Client: How does a nanobody grip a site that mixes exposed backbone and charged side chains with a few greasy patches? The target is a serine aminopeptidase S33 domain-containing protein from Pseudomonadota.

Target sequence: MAERRKFTIPGPAGALEGVVHLPEGEPRAIAVVAHPLPIDGGTMDNKVVTTLTNTFVDLGCAAFRFNFRGVGGSAGEFTGGDGELDDLIAVAHFAYDQFGDLPLILSGFSFGGNVAARAAQSLKPRHLVLVGPAVHRFAAPMTELSSDMPHVAQETLLIHGEKDEIVSLADVLVWAAPQQFPVVVVPDTGHFFHKRLPLLASLVRRHFEGVAL

Starting nanobody: QVQLQQSGGGLVQAGGSLRLSCAASGRTFSIAVMGWFRQAPGKEREFVGGIAWASRYTTYADSVRGRFTISRDDAKATVYLQMNSLKPEDTAVYYCATNDEGALTDLASFYDIWGQGTQVTVSS

Backbone model:
Amino acid sequence: MAERRKFTIPGPAGALEGVVHLPEGEPRAIAVVAHPLPIDGGTMDNKVVTTLTNTFVDLGCAAFRFNFRGVGGSAGEFTGGDGELDDLIAVAHFAYDQFGDLPLILSGFSFGGNVAARAAQSLKPRHLVLVGPAVHRFAAPMTELSSDMPHVAQETLLIHGEKDEIVSLADVLVWAAPQQFPVVVVPDTGHFFHKRLPLLASLVRRHFEGVAL
Amino acid sequence: QVQLQQSGGGLVQAGGSLRLSCAASGRTFSIAVMGWFRQAPGKEREFVGGIAWASRYTTYADSVRGRFTISRDDAKATVYLQMNSLKPEDTAVYYCATNDEGALTDLASFYDIWGQGTQVTVSS
């Protein structure tokens, strides 16, 4: 099992808590994984998030998962994306402080995918790995989510469940088409990849086979 | 795994109040969400409201907003549904539920683990 170390850092809205997973030997890259919507129960312990994190550590990354503001031991309150963007950037800077100028992978699930794509605009990671990303702002009467997911310039792996009941495949295909990169569609699979998490991990590993991180 | 034990409920006159409890046991550290549903005779289960554990965010169906409040007691691993200003149309069997996916949603099909149900009857 890869070594895990809890951390707490000063974030933009106060303390941010997380866990870094360390590979055997020296890390080859940094991976930062963003979790799904906090107000719908998302945390750094989400099964898609931990599957991604474990896969990145198996690939030789120092892999970070963290709680956005207002979640668990992280201070502050949910902002719908803008503050959470700042939180992700703070964790990425912390990772650079700990491990030096290594190649960066940003990754996220659902809401976390939206935030990761936004963070890629400034952090300019080598790779972006998105699972079921929230391509549209959520139109919730009680919350106002910040923005639609921007187009991205990075080498991007996007994995989506065919039967995703939260973020429709059609919307993701509309988002991806102008950018002319493929979408990996997993048949008979919902938003949370129930009974498909090993396949998700395999798709990520295969994407990086023969790829310099 | 997690087991949910409900308590509270009963008969109350319109305008009255009741508090339902949902106590979790087993692997309670894995609970990320708790939803409340209700089912009147001959009707489908209806979302009432829920709580995202780590963020403490609560949400409510429009029909109960302002009258019902969800709270939690971490030490007892228990969630409460405080029901005020009760109406005869609130009469139903109330269920608490959680899921392994960690998703707070109004779709009952996402919930794997259900409490046994508690009857609430509101007389006019």

Consultant: Polar groups that give up water need new hydrogen-bond partners, and greasy patches need covering. All structures and binding effects here are computed, not measured. Numbering is sequential along each chain, with no antibody scheme. Each step changes the binder and is compared with the best design so far.

Client: Is a variant with methionine in place of Tyr57 and lysine in place of Phe110 worth synthesizing for tighter binding?

Consultant: No, it is predicted to bind far worse. Tyr57 in CDR2 rests on target Ile39, and Phe110 in CDR3 on target Glu165 and Phe192. The variant has no reliable pose, so losing those rings is only a plausible cause.

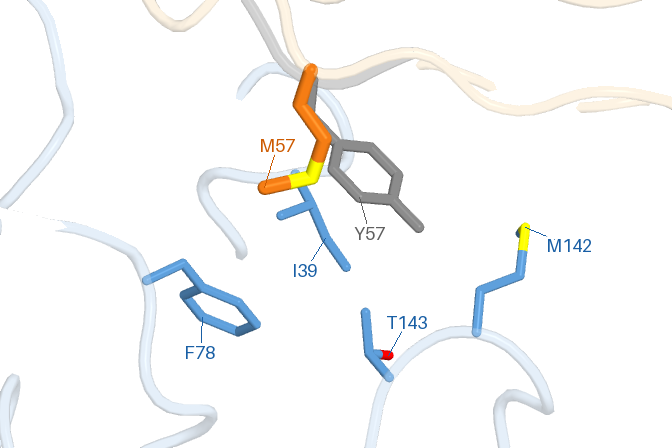
Methionine in place of Tyr57, overlaid on the earlier pose near target Ile39 and Phe78, with the old side chain gray, the new orange and the target blue. In every panel, a dashed line is a polar contact in that particular model; the text counts only contacts that most of the models share.

Client: Do serine in place of Phe29 and tyrosine in place of Thr59 favour binding or disfavour it?

Consultant: The prediction favours them, and both carry forward. Position 29 in CDR1 makes no steady contact either way. In CDR2, Tyr59 reaches target Met142, which threonine does not, and binder Ala103 gains a backbone hydrogen bond with target Asp40. Neither change can take sole credit.

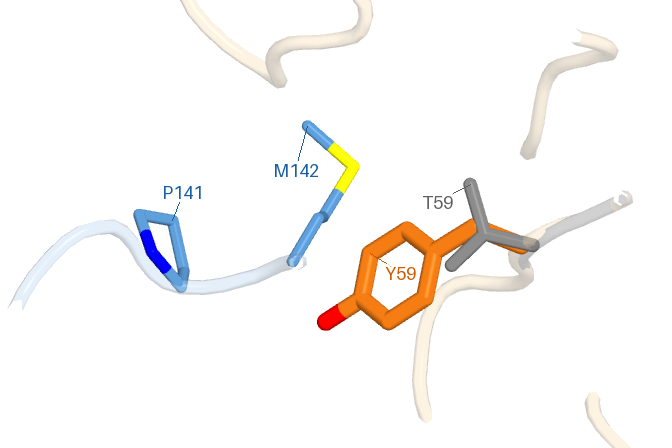
Tyrosine in place of Thr59, near target Pro141 and Met142.

Client: How do aspartate in place of Tyr57 and isoleucine in place of Leu104 look?

Consultant: Poor: predicted binding deteriorates sharply, with no dependable pose. Aspartate would put charge beside the target's greasy Ile39. Leu104 in CDR3 lies against target Asp40 and bonds with it backbone to backbone, which isoleucine's early branch might disturb.

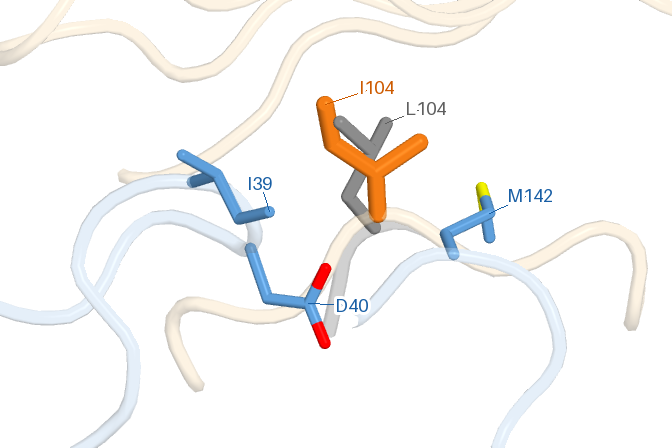
Isoleucine in place of Leu104, overlaid on the earlier pose near target Ile39 and Asp40.

Client: Say we engineer tyrosine in place of Glu101. Gain, loss or no real change?

Consultant: A predicted gain, and it is kept. This CDR3 position retains its backbone hydrogen bond to target Asn46 and its contact with Phe192, but trades a hydrogen bond to target His194 for packing against it. Binder Phe110 also reaches target Ile166. A broad ring probably covers the two aromatic side chains better than a carboxylate.

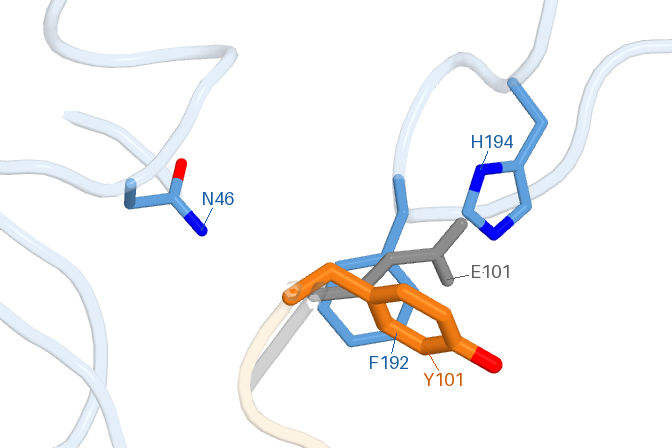
Tyrosine in place of Glu101, with target Asn46, Phe192 and His194.

Client: Are serine in place of Gly102 and phenylalanine in place of Leu104 worth making?

Consultant: No, expected binding is much weaker. Gly102 only grazes the target, whereas serine hydrogen-bonds to its Gly41 backbone and Asn46, and binder Asp100 meets target Lys47. But Phe104, though still against target Asp40, loses its backbone bond there, as does binder Ala103. Those bonds may matter more than the new contacts.

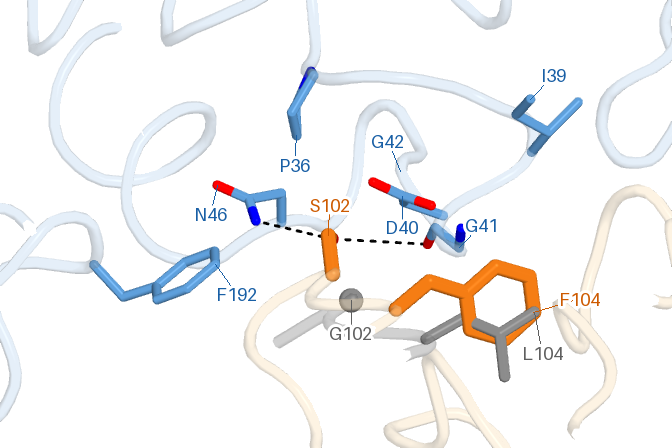
Serine in place of Gly102 and phenylalanine in place of Leu104, near target Asp40, Gly41 and Asn46.

Client: Do serine in place of Ala32 and alanine in place of Gly102 favour binding?

Consultant: They strongly disfavour it in the prediction. Position 32 in CDR1 brushes target Gly41 either way. Ala102 now presses on Gly41, and binder Tyr101 loses its backbone bond to target Asn46. Even a methyl may displace the loop, though Ser32 could contribute.

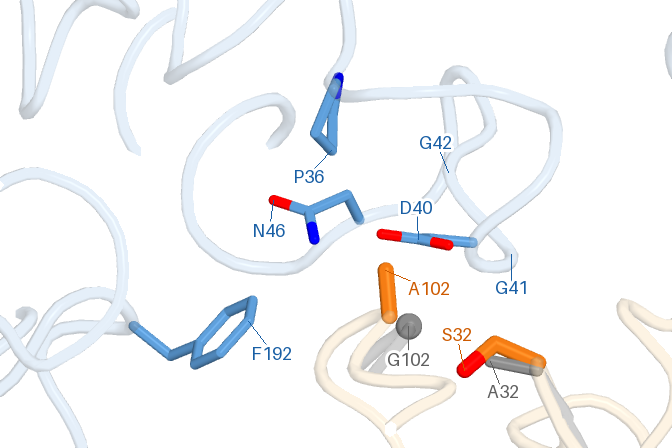
Serine in place of Ala32 and alanine in place of Gly102, near target Gly41 and Asn46.

Client: How does glycine in place of Ala54 look?

Consultant: Unfavourable, with weaker predicted binding. This CDR2 residue keeps its backbone bond with target Gly72, so contacts do not explain the loss. Glycine may leave the loop too flexible.

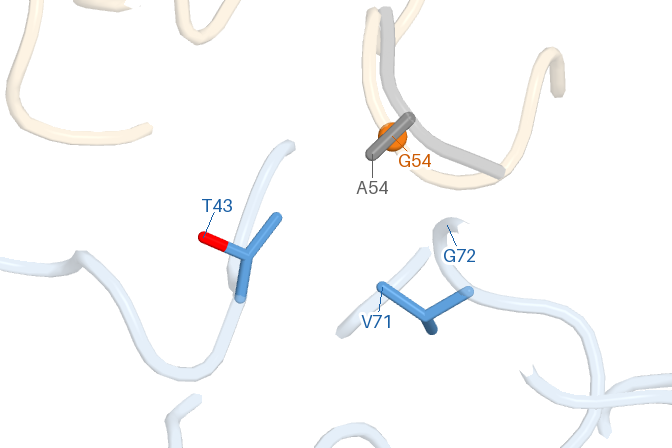
Glycine in place of Ala54, near target Val71 and Gly72.

Client: Say we put proline in place of Ala32 and isoleucine in place of Ser55. Gain or loss?

Consultant: A predicted loss. Pro32 still skims target Gly41. In CDR2, Ile55 spreads over target Pro38, Ile39, Gly70 and Val71 but gives up serine's hydrogen bond to the Pro38 backbone. Binder Tyr101 also leaves target His194, and Ala103 loses its bond with target Asp40. The extra packing apparently fails to compensate.

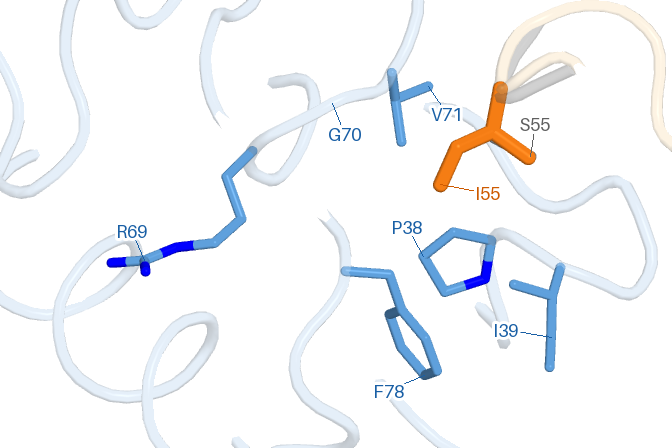
Isoleucine in place of Ser55, near target Pro38, Ile39, Gly70 and Val71.

Client: Are phenylalanine in place of Tyr57 and asparagine in place of Tyr59 worth synthesizing?

Consultant: Probably not; predicted binding looks unchanged, so neither is kept. Phe57 holds target Ile39 but loses Phe78. Tyr59, which by now lies on Ile39 and hydrogen-bonds to its backbone, gives way to an asparagine with no steady contact. Both hydroxyls seem dispensable.

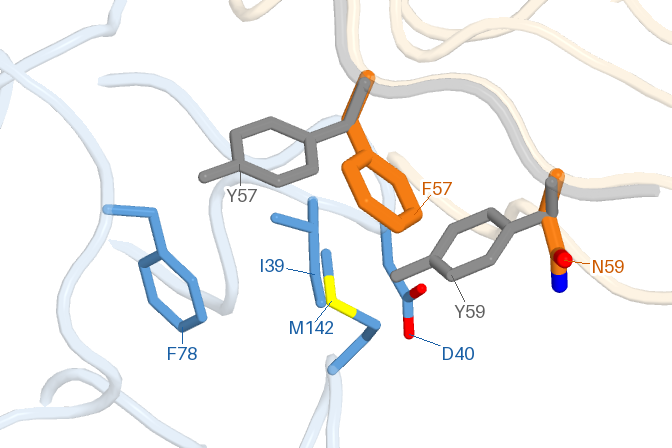
Phenylalanine in place of Tyr57 and asparagine in place of Tyr59, near target Ile39 and Phe78.

Client: Do aspartate in place of Tyr101 and glycine in place of Ala103 help or hinder?

Consultant: They hinder modelled binding greatly. Asp101 keeps tyrosine's contacts and adds a hydrogen bond to target His194, while binder Leu104 gains one to target Asp40. Gly103 keeps its backbone bond but loses alanine's contact with target Phe192. Thinner hydrophobic cover on that ring is a possible cause.

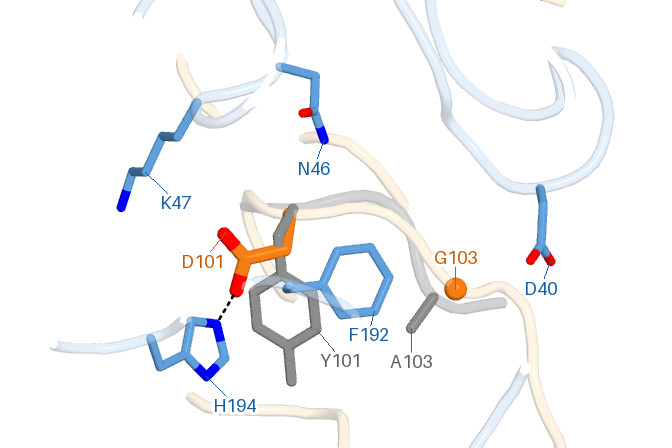
Aspartate in place of Tyr101 and glycine in place of Ala103, near target Asp40, Phe192 and His194.

Client: How do leucine in place of Ala32 and histidine in place of Tyr101 look?

Consultant: Very poor for predicted binding, and the pose is uncertain. Leucine might crowd target Gly41, which alanine just brushes, and histidine offers target Phe192 and His194 a smaller, more polar ring.

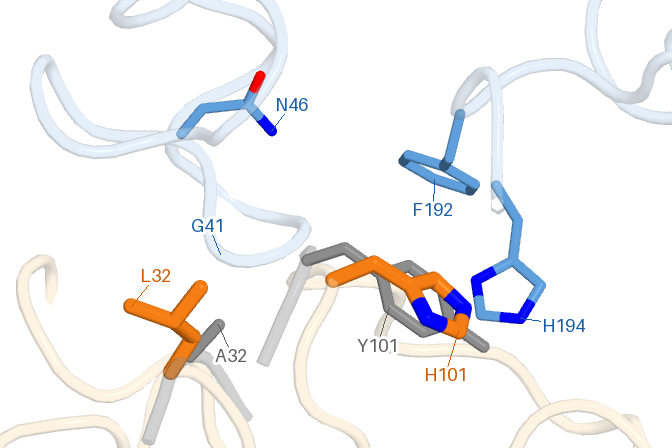
Leucine in place of Ala32 and histidine in place of Tyr101, near target Gly41, Phe192 and His194.

Client: Say we engineer leucine in place of Tyr101 and histidine in place of Gly102. What follows?

Consultant: A large predicted loss, without a trustworthy pose. The ring against target Phe192 and His194 goes, and a bulky side chain arrives where glycine sits close to target Asp40 and Gly41. Either could be responsible.

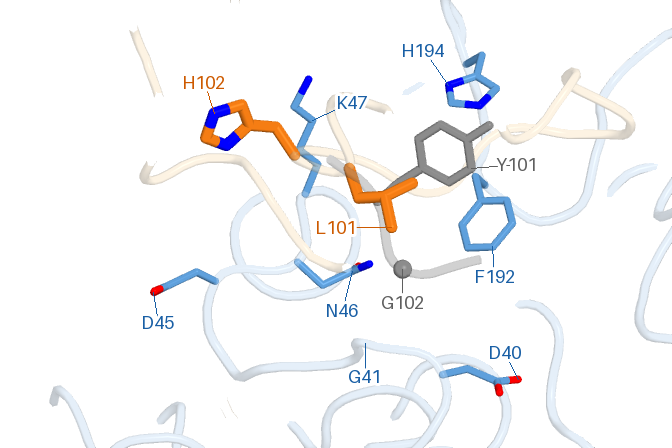
Leucine in place of Tyr101 and histidine in place of Gly102, overlaid on the earlier pose near target Gly41, Phe192 and His194.

Client: Would aspartate in place of Gly102 and isoleucine in place of Leu104 be worth making?

Consultant: No, binding is expected to be far weaker, and no convincing pose emerges. Asp102 would add bulk and like charge near target Asp40, while Ile104 might upset leucine's fit against that same residue.

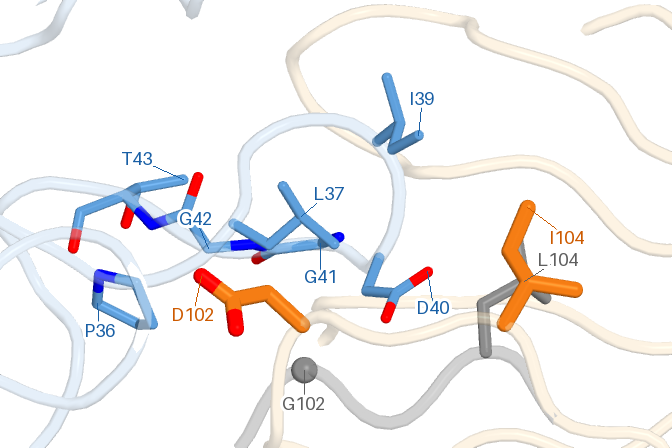
Aspartate in place of Gly102 and isoleucine in place of Leu104, overlaid on the earlier pose near target Asp40 and Gly41.

Client: Do threonine in place of Tyr59 and arginine in place of Leu107 favour binding?

Consultant: They favour it in the prediction, and both carry forward. Restoring Thr59 gives up tyrosine's contacts with target Ile39. In CDR3, Leu107 has no steady contact, while arginine just reaches target Glu165. Charge attraction may help, but that light touch explains little, and arginine is not tried alone.

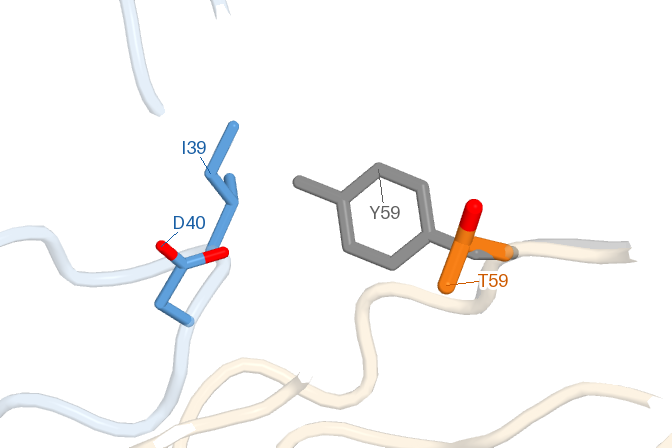
Threonine in place of Tyr59, near target Ile39 and Asp40.

Client: How do phenylalanine in place of Ala54 and phenylalanine in place of Tyr101 look?

Consultant: Poor, with a steep fall in predicted binding. Phe54 keeps its bond with target Gly72 and adds contact with Thr43, while Phe101 keeps tyrosine's contacts. Nothing there explains the fall; bulk at 54 or the missing hydroxyl could matter.

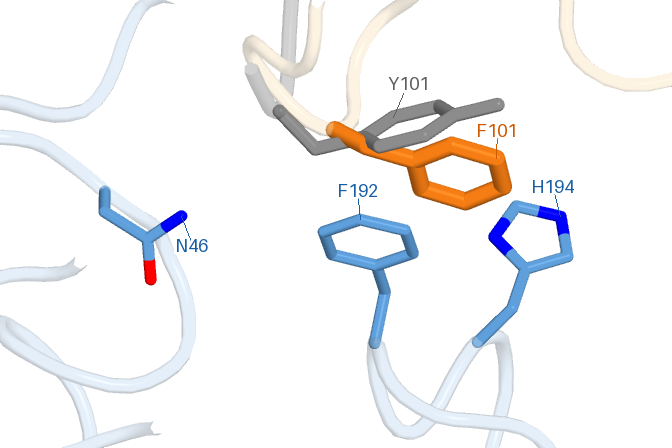
Phenylalanine in place of Tyr101, with target Asn46, Phe192 and His194.

Client: Say we put alanine in place of Val33 and glycine in place of Leu104. Gain or loss?

Consultant: A heavy predicted loss. In CDR1, Val33 grazes target Asp40 and Gly41, alanine only Asp40. Gly104 keeps the backbone bond with Asp40 but loses leucine's packing, and binder Phe110 leaves target Glu165. The hydrogen bond seems to need side-chain support.

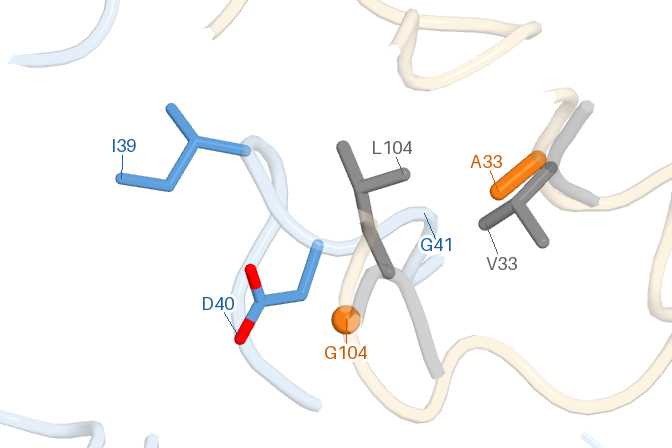
Alanine in place of Val33 and glycine in place of Leu104, near target Asp40 and Gly41.

Client: Are valine in place of Ala32 and proline in place of Ala103 worth synthesizing?

Consultant: No, they are predicted to bind worse. Val32 presses on target Gly41. Pro103 lies against target Asp40 and Phe192 but, lacking an amide hydrogen, loses the backbone bond with Asp40. Binder Ala52 also leaves target Ile39, and Tyr101 loses its bond to target Asn46, suggesting a wider shift.

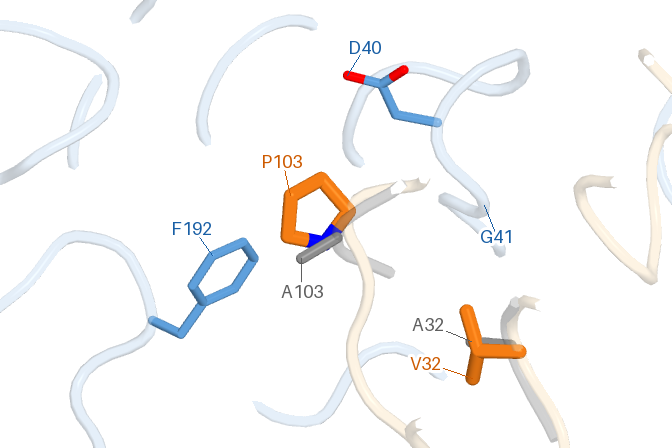
Valine in place of Ala32 and proline in place of Ala103, near target Asp40, Gly41 and Phe192.

Client: Which design is best overall?

Consultant: The one with serine in place of Phe29, tyrosine in place of Glu101 and arginine in place of Leu107. Its predicted binding is far better than the start's, with a confidently modelled interface.

Final sequence: QVQLQQSGGGLVQAGGSLRLSCAASGRTSSIAVMGWFRQAPGKEREFVGGIAWASRYTTYADSVRGRFTISRDDAKATVYLQMNSLKPEDTAVYYCATNDYGALTDRASFYDIWGQGTQVTVSS

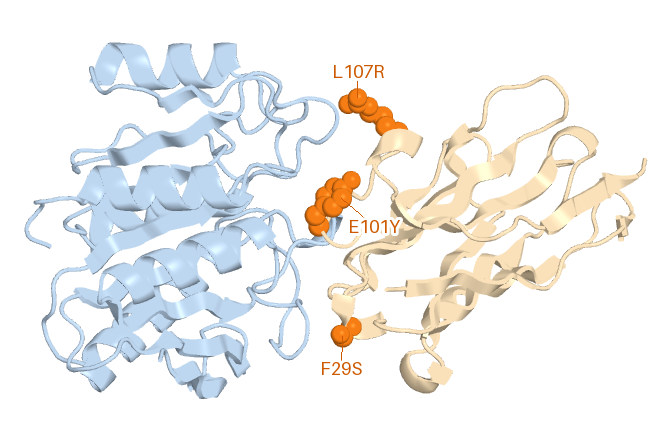
The final complex, target pale blue and binder pale orange, with side chains that differ from the start as orange spheres.

Client: So what does this target want?

Consultant: The predictions favour backbone pairing supported by well-fitted side chains. In the binder's CDR3, Ala103 and Leu104 bond with target Asp40, Tyr101 covers target Phe192 and His194, and Ala103 and Phe110 also meet Phe192. Binder Asp100 forms a salt bridge with target Lys47, and Arg107 may complement target Glu165. In CDR2, they favour alanine at 54 against target Gly72, serine's hydroxyl at 55 for the target's Pro38 backbone, and an aromatic ring at 57 on target Ile39.

They discourage enlarging binder Ala32 or Gly102, replacing Leu104 or Tyr101, and trading backbone bonds for bulk. Most of those warnings come from paired changes, so individual blame remains uncertain.